User: The target is the RNA-binding protein KhpB, from unclassified Eubacteriales.

Target sequence: MKYVIKEARNVNEAVSLALKELKTTIDKVDVKILNEGSTGFLGLFGKKDATVKVYPKFDAISSIETLVSSYLKSMTVNSKVEVIKQSDSHVLVDIKDDGLGYLIGKHGNTLNALEHLVNLAINRQSPYHLYITLNVGNYLQTRRETLQRLAQNIAVKVKQTKTTYIFEPMKSQERKIIHAALQNTKNIKTSSIGEEPDRKVAVEYVES

Starting minibinder: SKDKEIKRALKIFFGLFKIAFEEFLEDLKDVLDDDDDDDDDDSSEKDRKLKKIFKKFKKILKEIFKSFKERLKDIEDDDD

Computed backbone of the complex, before any changes:
Amino acid sequence: MKYVIKEARNVNEAVSLALKELKTTIDKVDVKILNEGSTGFLGLFGKKDATVKVYPKFDAISSIETLVSSYLKSMTVNSKVEVIKQSDSHVLVDIKDDGLGYLIGKHGNTLNALEHLVNLAINRQSPYHLYITLNVGNYLQTRRETLQRLAQNIAVKVKQTKTTYIFEPMKSQERKIIHAALQNTKNIKTSSIGEEPDRKVAVEYVES
Amino acid sequence: SKDKEIKRALKIFFGLFKIAFEEFLEDLKDVLDDDDDDDDDDSSEKDRKLKKIFKKFKKILKEIFKSFKERLKDIEDDDD
């Protein structure tokens, strides 16, 4: 990720310093003002510097589309892709083609490996961190339903045995699905334990 | 046929491997290009960066091999 943070007497001066360091022009960057600064009383007391964050403009949608299409071609997969911005930092890539089950695999490992590589390559180029999720057909919906069902089955077992169950490590999005599925379940408490990439959900029995 | 599915699995595996290897080379290039003669940086920081790059590459290779192995297992399990 590439950006600069500059402080100066005013916003314009701070931006000028940033453009010099980035070796670029104002029309090729985005500017975020962190602190506008002030001149203070009589221009002498209480002066505060302006602080700005400046980073190159980055066409995330186009870059992601081009990269994913190139990767699919390298894998001898001829598919159309649709890139959907879900938020300022989250992008969904929908790979359009029936019969691409071989790209997902039974446990989604091929798609997960591809997703990992896409995130690595895009975040090398991007001035800010992006979270890119890949989908083929109804895979993400099916995965959600599977996790919801598994969570309910585990909650039943935890209630019966009154012993804590610990899931295998999983992605933050998948952990959120389990937490949501069980948030209103009597006698069950869920928590996330550990650190990435080993962060996992624990399902505990509670008396209340 | 199983032969066609195995060939497709191999194409996917080698495609993923090529992509991962190219990212690994880019990471190495970034560290080695920062080795300026005028640089006072500690050589142990360069070693730490290299270890991180190799660990990242090893992790993604594990994912790629896992996906390939599971695909072959799925092909073998397809009786229809």
């Amino acid at each position: 990720m590439k950006y600069v943070i500059k402080e100066a007497r005013n916003v314009n001066e701070a931006v000028s310093l940033a453009l010099k360091e980035l070796k670029t022009t104002i029309d090729k960057v985005d500017v975020k003002i962190l602190n506008e600064g002030s001149t203070g009383f009589l221009g002498l007391f209480g002066k505060k510097d302006a602080t700005v964050k400046v980073y190159p403009k980055f066409d995330a949608i186009s870059s992601i589309e081009t990269l994913v299409s190139s990767y699919l071609k390298s894998m001898t997969v001829n598919s159309k892709v649709e890139v959907i911005k879900q938020s300022d930092s989250h992008v969904l890539v929908d790979i359009k083609d029936d019969g691409l089950g071989y790209l997902i695999g039974k446990h989604g490992n091929t798609l997960n490996a591809l997703e990992h590589l896409v995130n690595l390559a895009i975040n090398r180029q991007s001035p800010y961190h992006l979270y890119i999720t890949l989908n083929v057909g109804n895979y993400l919906q099916t995965r959600r339903e599977t996790l919801q069902r598994l969570a309910q089955n585990i909650a039943v077992k935890v209630k019966q045995t009154k012993t804590t169950y610990i899931f295998e490590p999983m992605k933050s999005q998948e952990r959120k699905i389990i937490h949501a599925a069980l948030q209103n379940t009597k006698n069950i408490k869920t928590s996330s334990i550990g650190e990435e990439p080993d962060r996992k959900v624990a399902v505990e029995y509670v008396e209340s | 046929s199983k032969d066609k599915e195995i060939k497709r699995a191999l194409k996917i595996f080698f495609g993923l491997f090529k992509i991962a290897f190219e990212e690994f080379l880019e990471d190495l290039k970034d560290v080695l290009d920062d080795d300026d003669d005028d640089d006072d940086d500690d050589s142990s920081e360069k070693d730490r960066k290299l270890k991180k790059i190799f660990k990242k590459f090893k992790k993604i290779l594990k994912e790629i091999f896992k996906s390939f192995k599971e695909r072959l297992k799925d092909i073998e399990d397809d009786d229809d």

All structures and binding effects here are inferred by computation, not observed.

The first trial swaps binder Lys11 to Arg, Leu16 to Gln, Ile60 to Val and Glu70 to Val. On the target, Lys11 touches Thr76, Leu16 packs against Met75, Leu114 and Leu117, Ile60 meets His116 and Leu117, and Glu70 hydrogen-bonds to Asn109. What happens?

Advisor: Predicted affinity is far lower than for the start, and the variant has no reliable placement on the target. Polar glutamine at Leu16's hydrophobic site is a plausible cause, but the swaps cannot be separated.

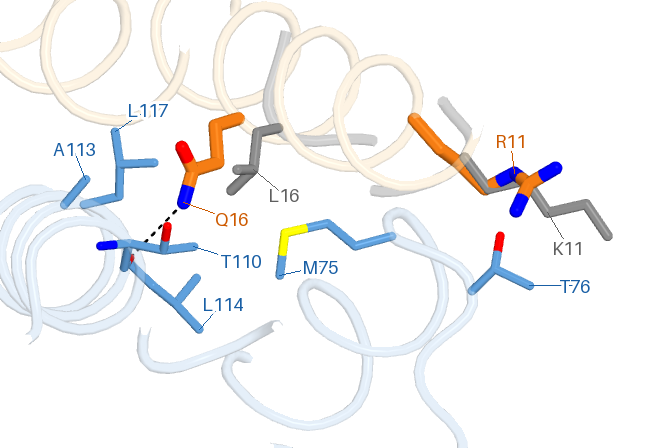
Leu16 to Gln and Lys11 to Arg near target Met75, Thr76, Leu114 and Leu117, with old side chains gray, new ones orange and target residues blue. Dashes in these pictures mark polar contacts in a single prediction; the text follows the consensus of the predictions, so the two can differ.

User: What about Lys59 to Met, in the binder's second helix? The lysine only grazes target Pro197.

Advisor: It scores below the start. Methionine makes no consistent contact with the target, and losing so faint a touch does not readily explain the drop.

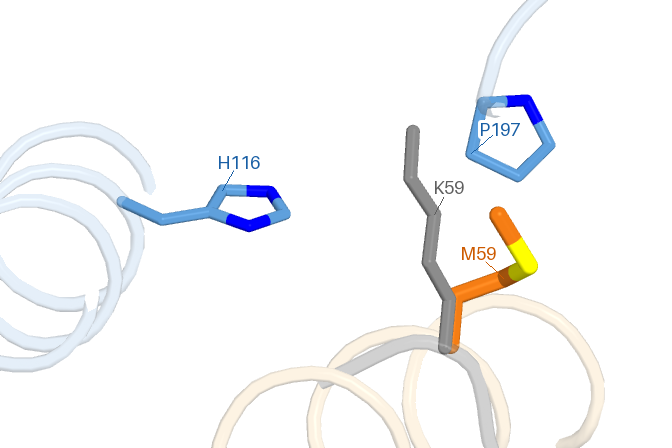
Lys59 to Met, with target His116 and Pro197.

User: And Lys11 to Tyr, where the binder's first helix rests on target Thr76?

Advisor: Predicted affinity is about unchanged, so the start remains the current lead. Tyrosine also packs on Thr76, and binder Arg71 gains a hydrogen bond to the backbone of target Tyr102. Either a ring or lysine's carbon chain seems adequate for this contact.

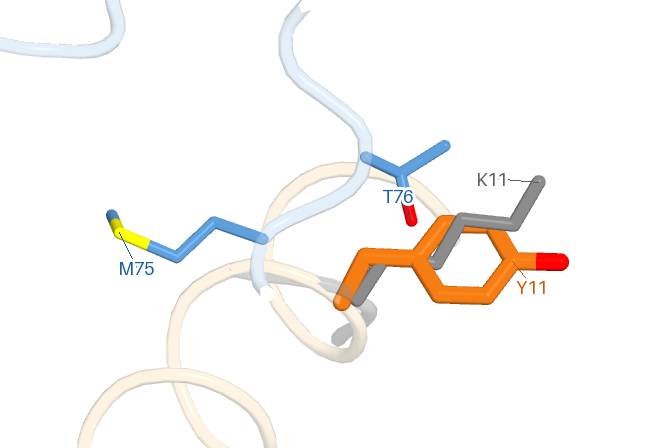
Lys11 to Tyr, with target Met75 and Thr76.

User: Binder Glu26, in the first helix, brushes target Arg124. How does Glu26 to Gln fare?

Advisor: The swap is predicted to be harmless, but is not kept. Glutamine packs against Arg124. The charge is probably dispensable because binder Glu23, Asp27 and Asp30 already pair with that arginine.

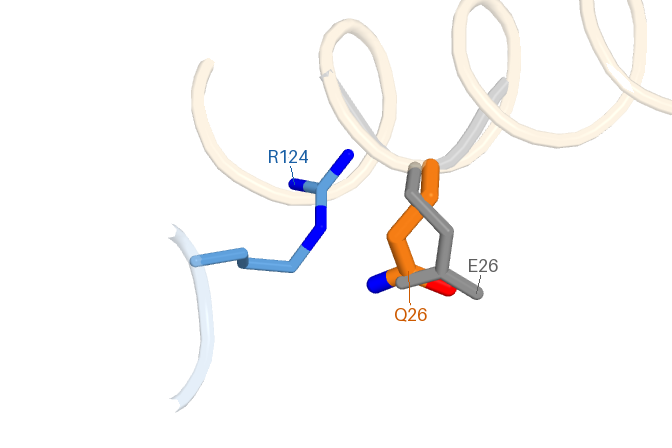
Glu26 to Gln, with target Arg124.

User: Next come Ile12 to Ala, Leu16 to Pro, Glu63 to Asp and Asp74 to Glu. Ile12 touches target Met75 and Tyr102, Leu16 occupies its hydrophobic patch, Glu63 packs on and hydrogen-bonds to target His116, and Asp74 contacts target Lys106.

Advisor: This variant is predicted to bind far worse, with no trustworthy pose. Proline tends to disrupt a helix and alanine offers little hydrophobic surface, so the first helix may be the problem, though no single swap can be blamed.

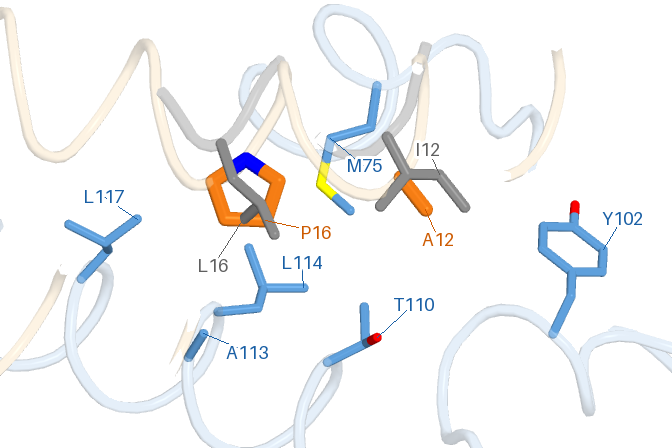
Leu16 to Pro and Ile12 to Ala, laid onto the earlier pose, with target Met75, Tyr102, Leu114 and Leu117.

User: Take Lys66 to Gln, Ser67 to Thr, Glu70 to Phe and Arg71 to Glu, all in the second helix. Target Asn109 is grazed by Lys66 and hydrogen-bonded by Glu70. Ser67 packs on it and on target Thr110, while Arg71 skims target Tyr102.

Advisor: Predicted affinity decreases. Gln66 has no lasting contact, Thr67 keeps serine's partners, and Phe70 hardly reaches Asn109. Glu71 packs on target Gly105 and hydrogen-bonds to the Lys106 backbone. Elsewhere, binder Lys56 comes near the like-charged target Arg124. That repulsion and the lost Glu70 hydrogen bond could both contribute.

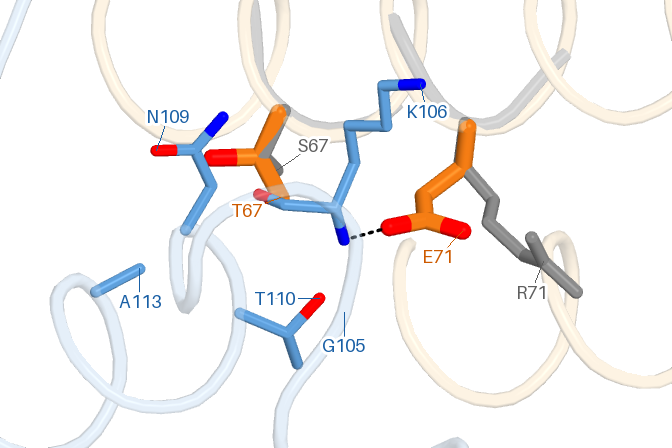
Ser67 to Thr and Arg71 to Glu, with the old binder laid onto the new pose, beside target Gly105, Lys106, Asn109 and Thr110.

User: What of Leu16 to Ile alone? The leucine lies against target Met75, Leu114 and Leu117.

Advisor: The swap is predicted to be harmful. Isoleucine keeps Met75 but loses both target leucines, although binder Ala20 picks up Leu117. Isoleucine is just as hydrophobic but branches closer to the backbone, which suggests that shape matters here as well as chemistry.

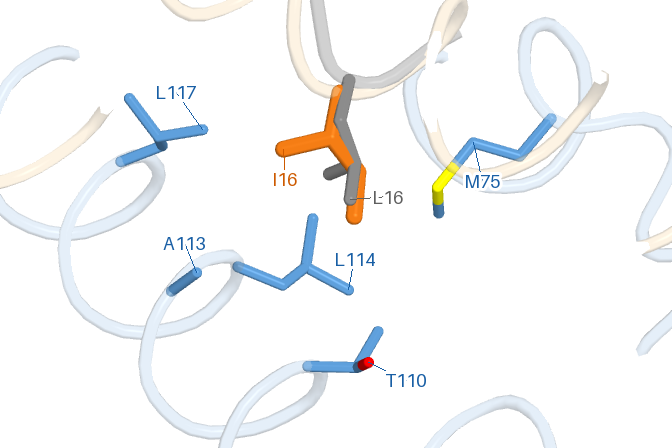
Leu16 to Ile, with target Met75, Leu114 and Leu117.

User: Binder Ser67 sits against target Asn109 and Thr110. How does Ser67 to His do?

Advisor: It scores below the current lead. Histidine keeps both partners and adds a hydrogen bond to Thr110, but binder Glu63 stops packing on target His116. The bulkier ring may nudge the helix out of place, costing more than the new bond returns.

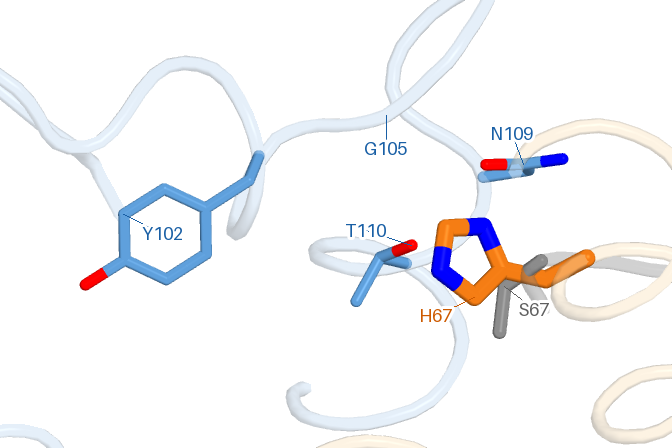
Ser67 to His, with target Tyr102, Gly105, Asn109 and Thr110.

User: And binder Arg71 to Leu? The arginine is only in light contact with target Tyr102.

Advisor: Predicted affinity increases, and this becomes the current lead. Leucine itself just brushes target Leu103 and Thr110. Along the same helix, however, Lys59 now packs on target His116 and Pro197, and Glu63 on target Ala113, while binder Ile12 loses target Met75. A shorter, uncharged side chain may let the second helix settle better.

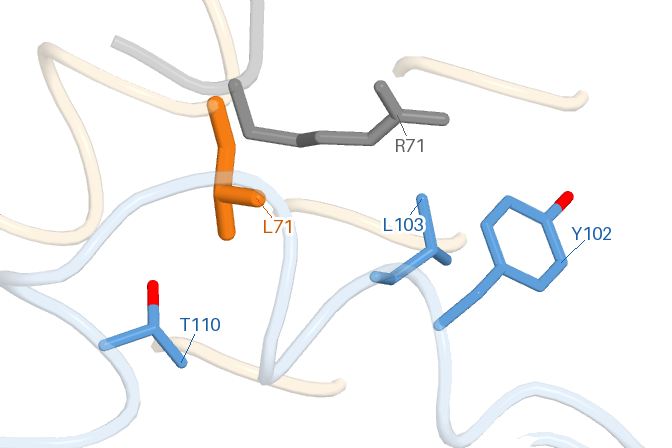
Arg71 to Leu, with target Tyr102, Leu103 and Thr110.

User: The next trial combines Asp47 to Phe, Ile60 to Ser, Leu61 to Val and Glu63 to Leu. Asp47 and Leu61 have no regular target partners. Ile60 packs on target His116, Leu117 and Leu120, and Glu63 touches target Ala113 and His116, hydrogen-bonding to the latter.

Advisor: The combination is predicted to be helpful, and all its swaps carry forward. Ser60 now supplies a hydrogen bond to His116, Leu63 packs on Ala113 and His116, and binder Leu16 gains packing on Leu117. Phe47 and Val61 stay out of the interface. Positions 60 and 63 appear to trade polar and hydrophobic roles, which may suit the histidine, but neither is tested alone.

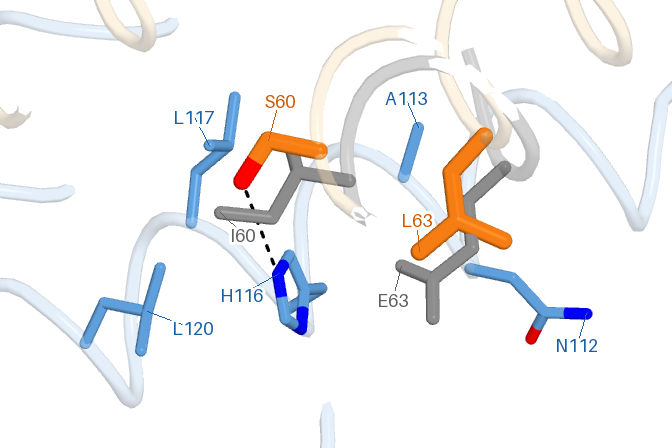
Glu63 to Leu and Ile60 to Ser, with target Ala113, His116, Leu117 and Leu120.

User: What does Lys59 to Met do in this design, where the lysine packs on target His116?

Advisor: Predicted affinity holds about level, and lysine stays. Methionine packs on target Pro197 instead, perhaps replacing one contact with a comparable one. It found no partner in the starting design, so its effect seems to depend on the surroundings.

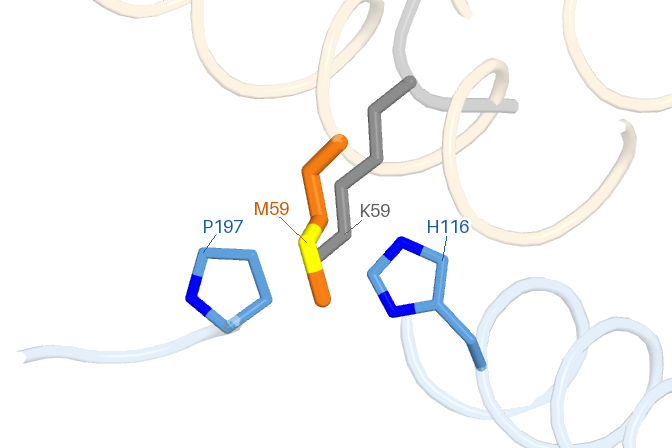
Lys59 to Met, with target His116 and Pro197.

User: Binder Lys66 now packs on target Asn109. What happens with Lys66 to Arg?

Advisor: The variant is predicted to bind better and takes over as the current lead. Arginine keeps Asn109 and reaches the target's loops, packing on Pro169, hydrogen-bonding to the Pro197 backbone and forming a salt bridge with Asp198. Binder Lys62 and Leu63 also gain packing on Pro197. Since lysine is positive too, the advantage probably comes from arginine's reach and its broad, hydrogen-donating guanidinium group.

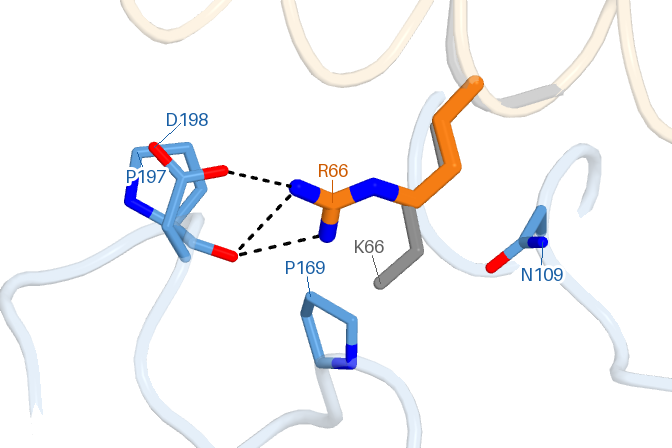
Lys66 to Arg, with the old binder laid onto the new pose, beside target Asn109, Pro169, Pro197 and Asp198.

User: How about Ser67 to Ala? Here the serine packs on target Asn109 and Thr110 and hydrogen-bonds to the threonine.

Advisor: It scores about even with the current lead, which stands. Alanine preserves the packing without the hydrogen bond. Taken with the histidine result, this suggests that small size matters more than the hydroxyl.

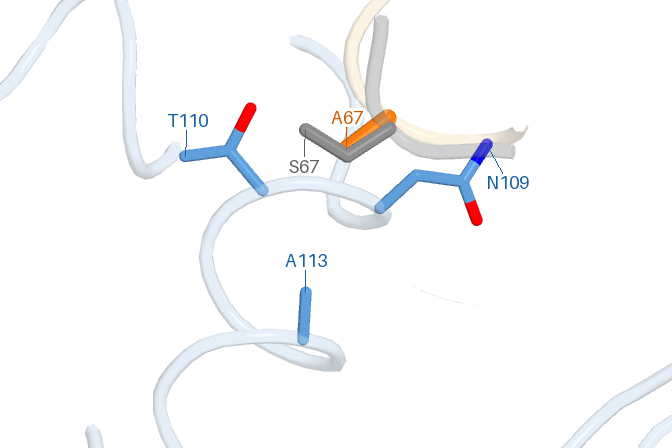
Ser67 to Ala, with target Asn109, Thr110 and Ala113.

User: Binder Lys56 leans on target Leu120. What about Lys56 to Phe?

Advisor: Predicted affinity is lower. Phenylalanine still packs on Leu120, but the binder's first helix changes contacts. Leu16 loses target Leu117 and Glu23 loses its bonds to target Arg124, while Glu23 gains target Tyr71 and Glu26 pairs with Arg124. The rigid ring may force a less favorable fit nearby.

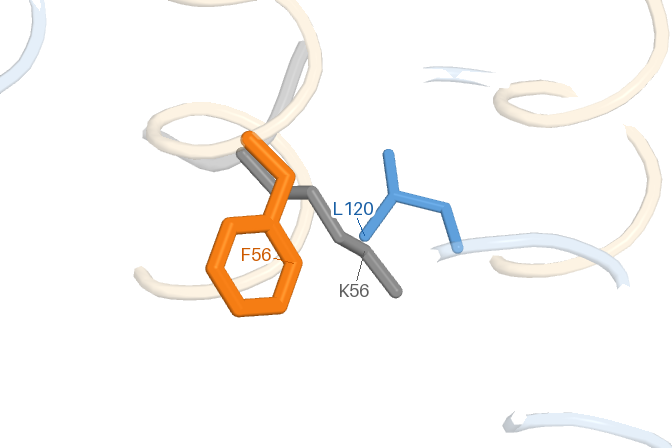
Lys56 to Phe, with target Leu120.

User: And Glu23 to Leu? This binder glutamate has a salt bridge and a backbone hydrogen bond with target Arg124.

Advisor: The swap is predicted to be neutral and is not retained. Leucine packs on target Ala121, and binder Glu26 forms a salt bridge with Arg124. Neighboring acids seem able to cover for the missing charge.

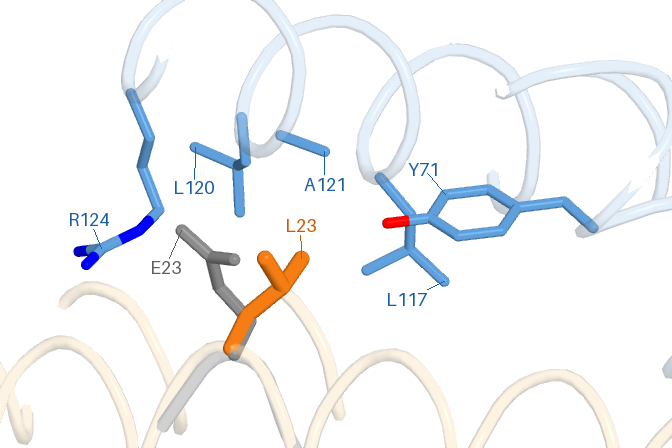
Glu23 to Leu, with target Ala121 and Arg124.

User: Consider Arg8 to Tyr, Gly15 to Gln, Ile64 to Leu and Arg66 to Leu. On the target, Arg8 packs against Tyr102 and Leu103, Gly15 grazes Ser74, Ile64 skims Ala113 and Leu117, and Arg66 engages Asn109, Pro169, Pro197 and Asp198.

Advisor: This scores far below the current lead, and no dependable complex is predicted. Leucine cannot make Arg66's polar bonds, and glutamine may be crowded where glycine fitted. These are only suspects, since the swaps come together.

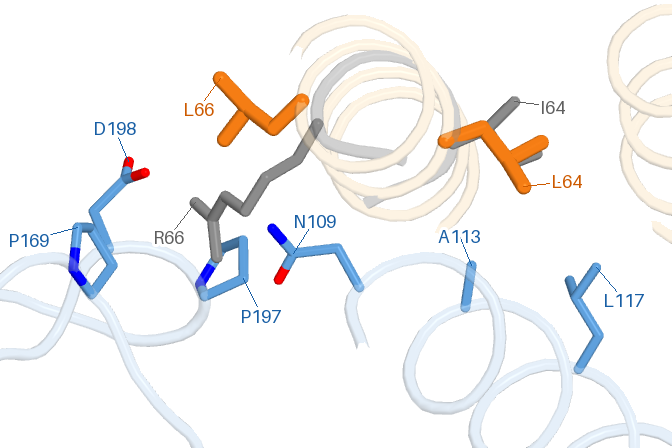
Arg66 to Leu and Ile64 to Leu, laid onto the earlier pose, with target Asn109, Ala113, Leu117, Pro169, Pro197 and Asp198.

User: What about Glu23 to Asp, shortening the binder side chain that pairs with target Arg124?

Advisor: Predicted affinity is much the same, so glutamate stays. Aspartate keeps both the salt bridge and the backbone hydrogen bond. With leucine also tolerated, this position appears forgiving.

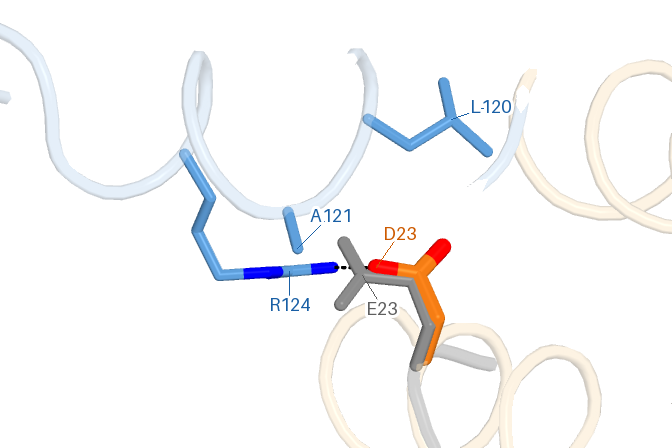
Glu23 to Asp, with target Leu120, Ala121 and Arg124.

User: Which design is best overall, and what does this target want?

Advisor: The best carries Asp47 to Phe, Ile60 to Ser, Leu61 to Val, Glu63 to Leu, Lys66 to Arg and Arg71 to Leu. It is predicted to bind far better than the start, with a confidently modelled interface.

Final sequence: SKDKEIKRALKIFFGLFKIAFEEFLEDLKDVLDDDDDDDDDDSSEKFRKLKKIFKKFKKSVKLIFRSFKELLKDIEDDDD

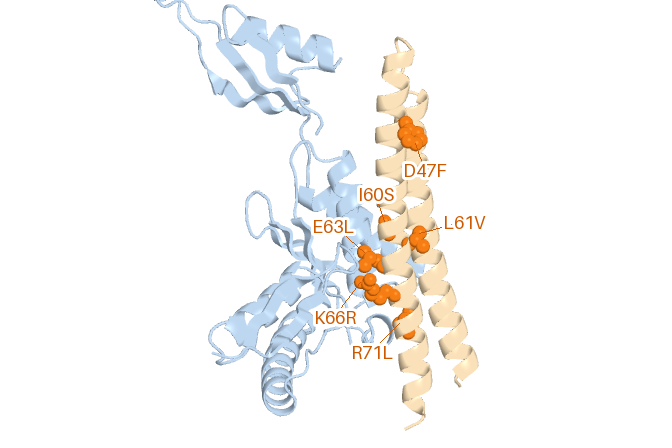
The final complex, with the target pale blue, the binder pale orange and side chains that differ from the start as orange spheres.

On the binder's first helix, the predictions favor leucine at 16 against target Met75, Leu114 and Leu117, with Ile19 packing alongside. Binder Glu23, Asp27 and Asp30 surround target Arg124, although the charge at 23 is replaceable.

On the second helix, they favor arginine at 66, reaching target Pro197 and Asp198, a small residue at 67, and leucine over arginine at 71. Ser60 and Leu63 offer target His116 a hydrogen bond and hydrophobic packing, with support only as part of a combination. Binder Glu70, Asp74 and Asp77 add polar contacts along target Lys106 to Asn109, though their individual value is unknown.

The predictions argue against isoleucine at 16, histidine at 67 and phenylalanine at 56. Glutamine or proline at 16 and leucine at 66 also call for caution, as each appears only in a combination predicted to bind far worse.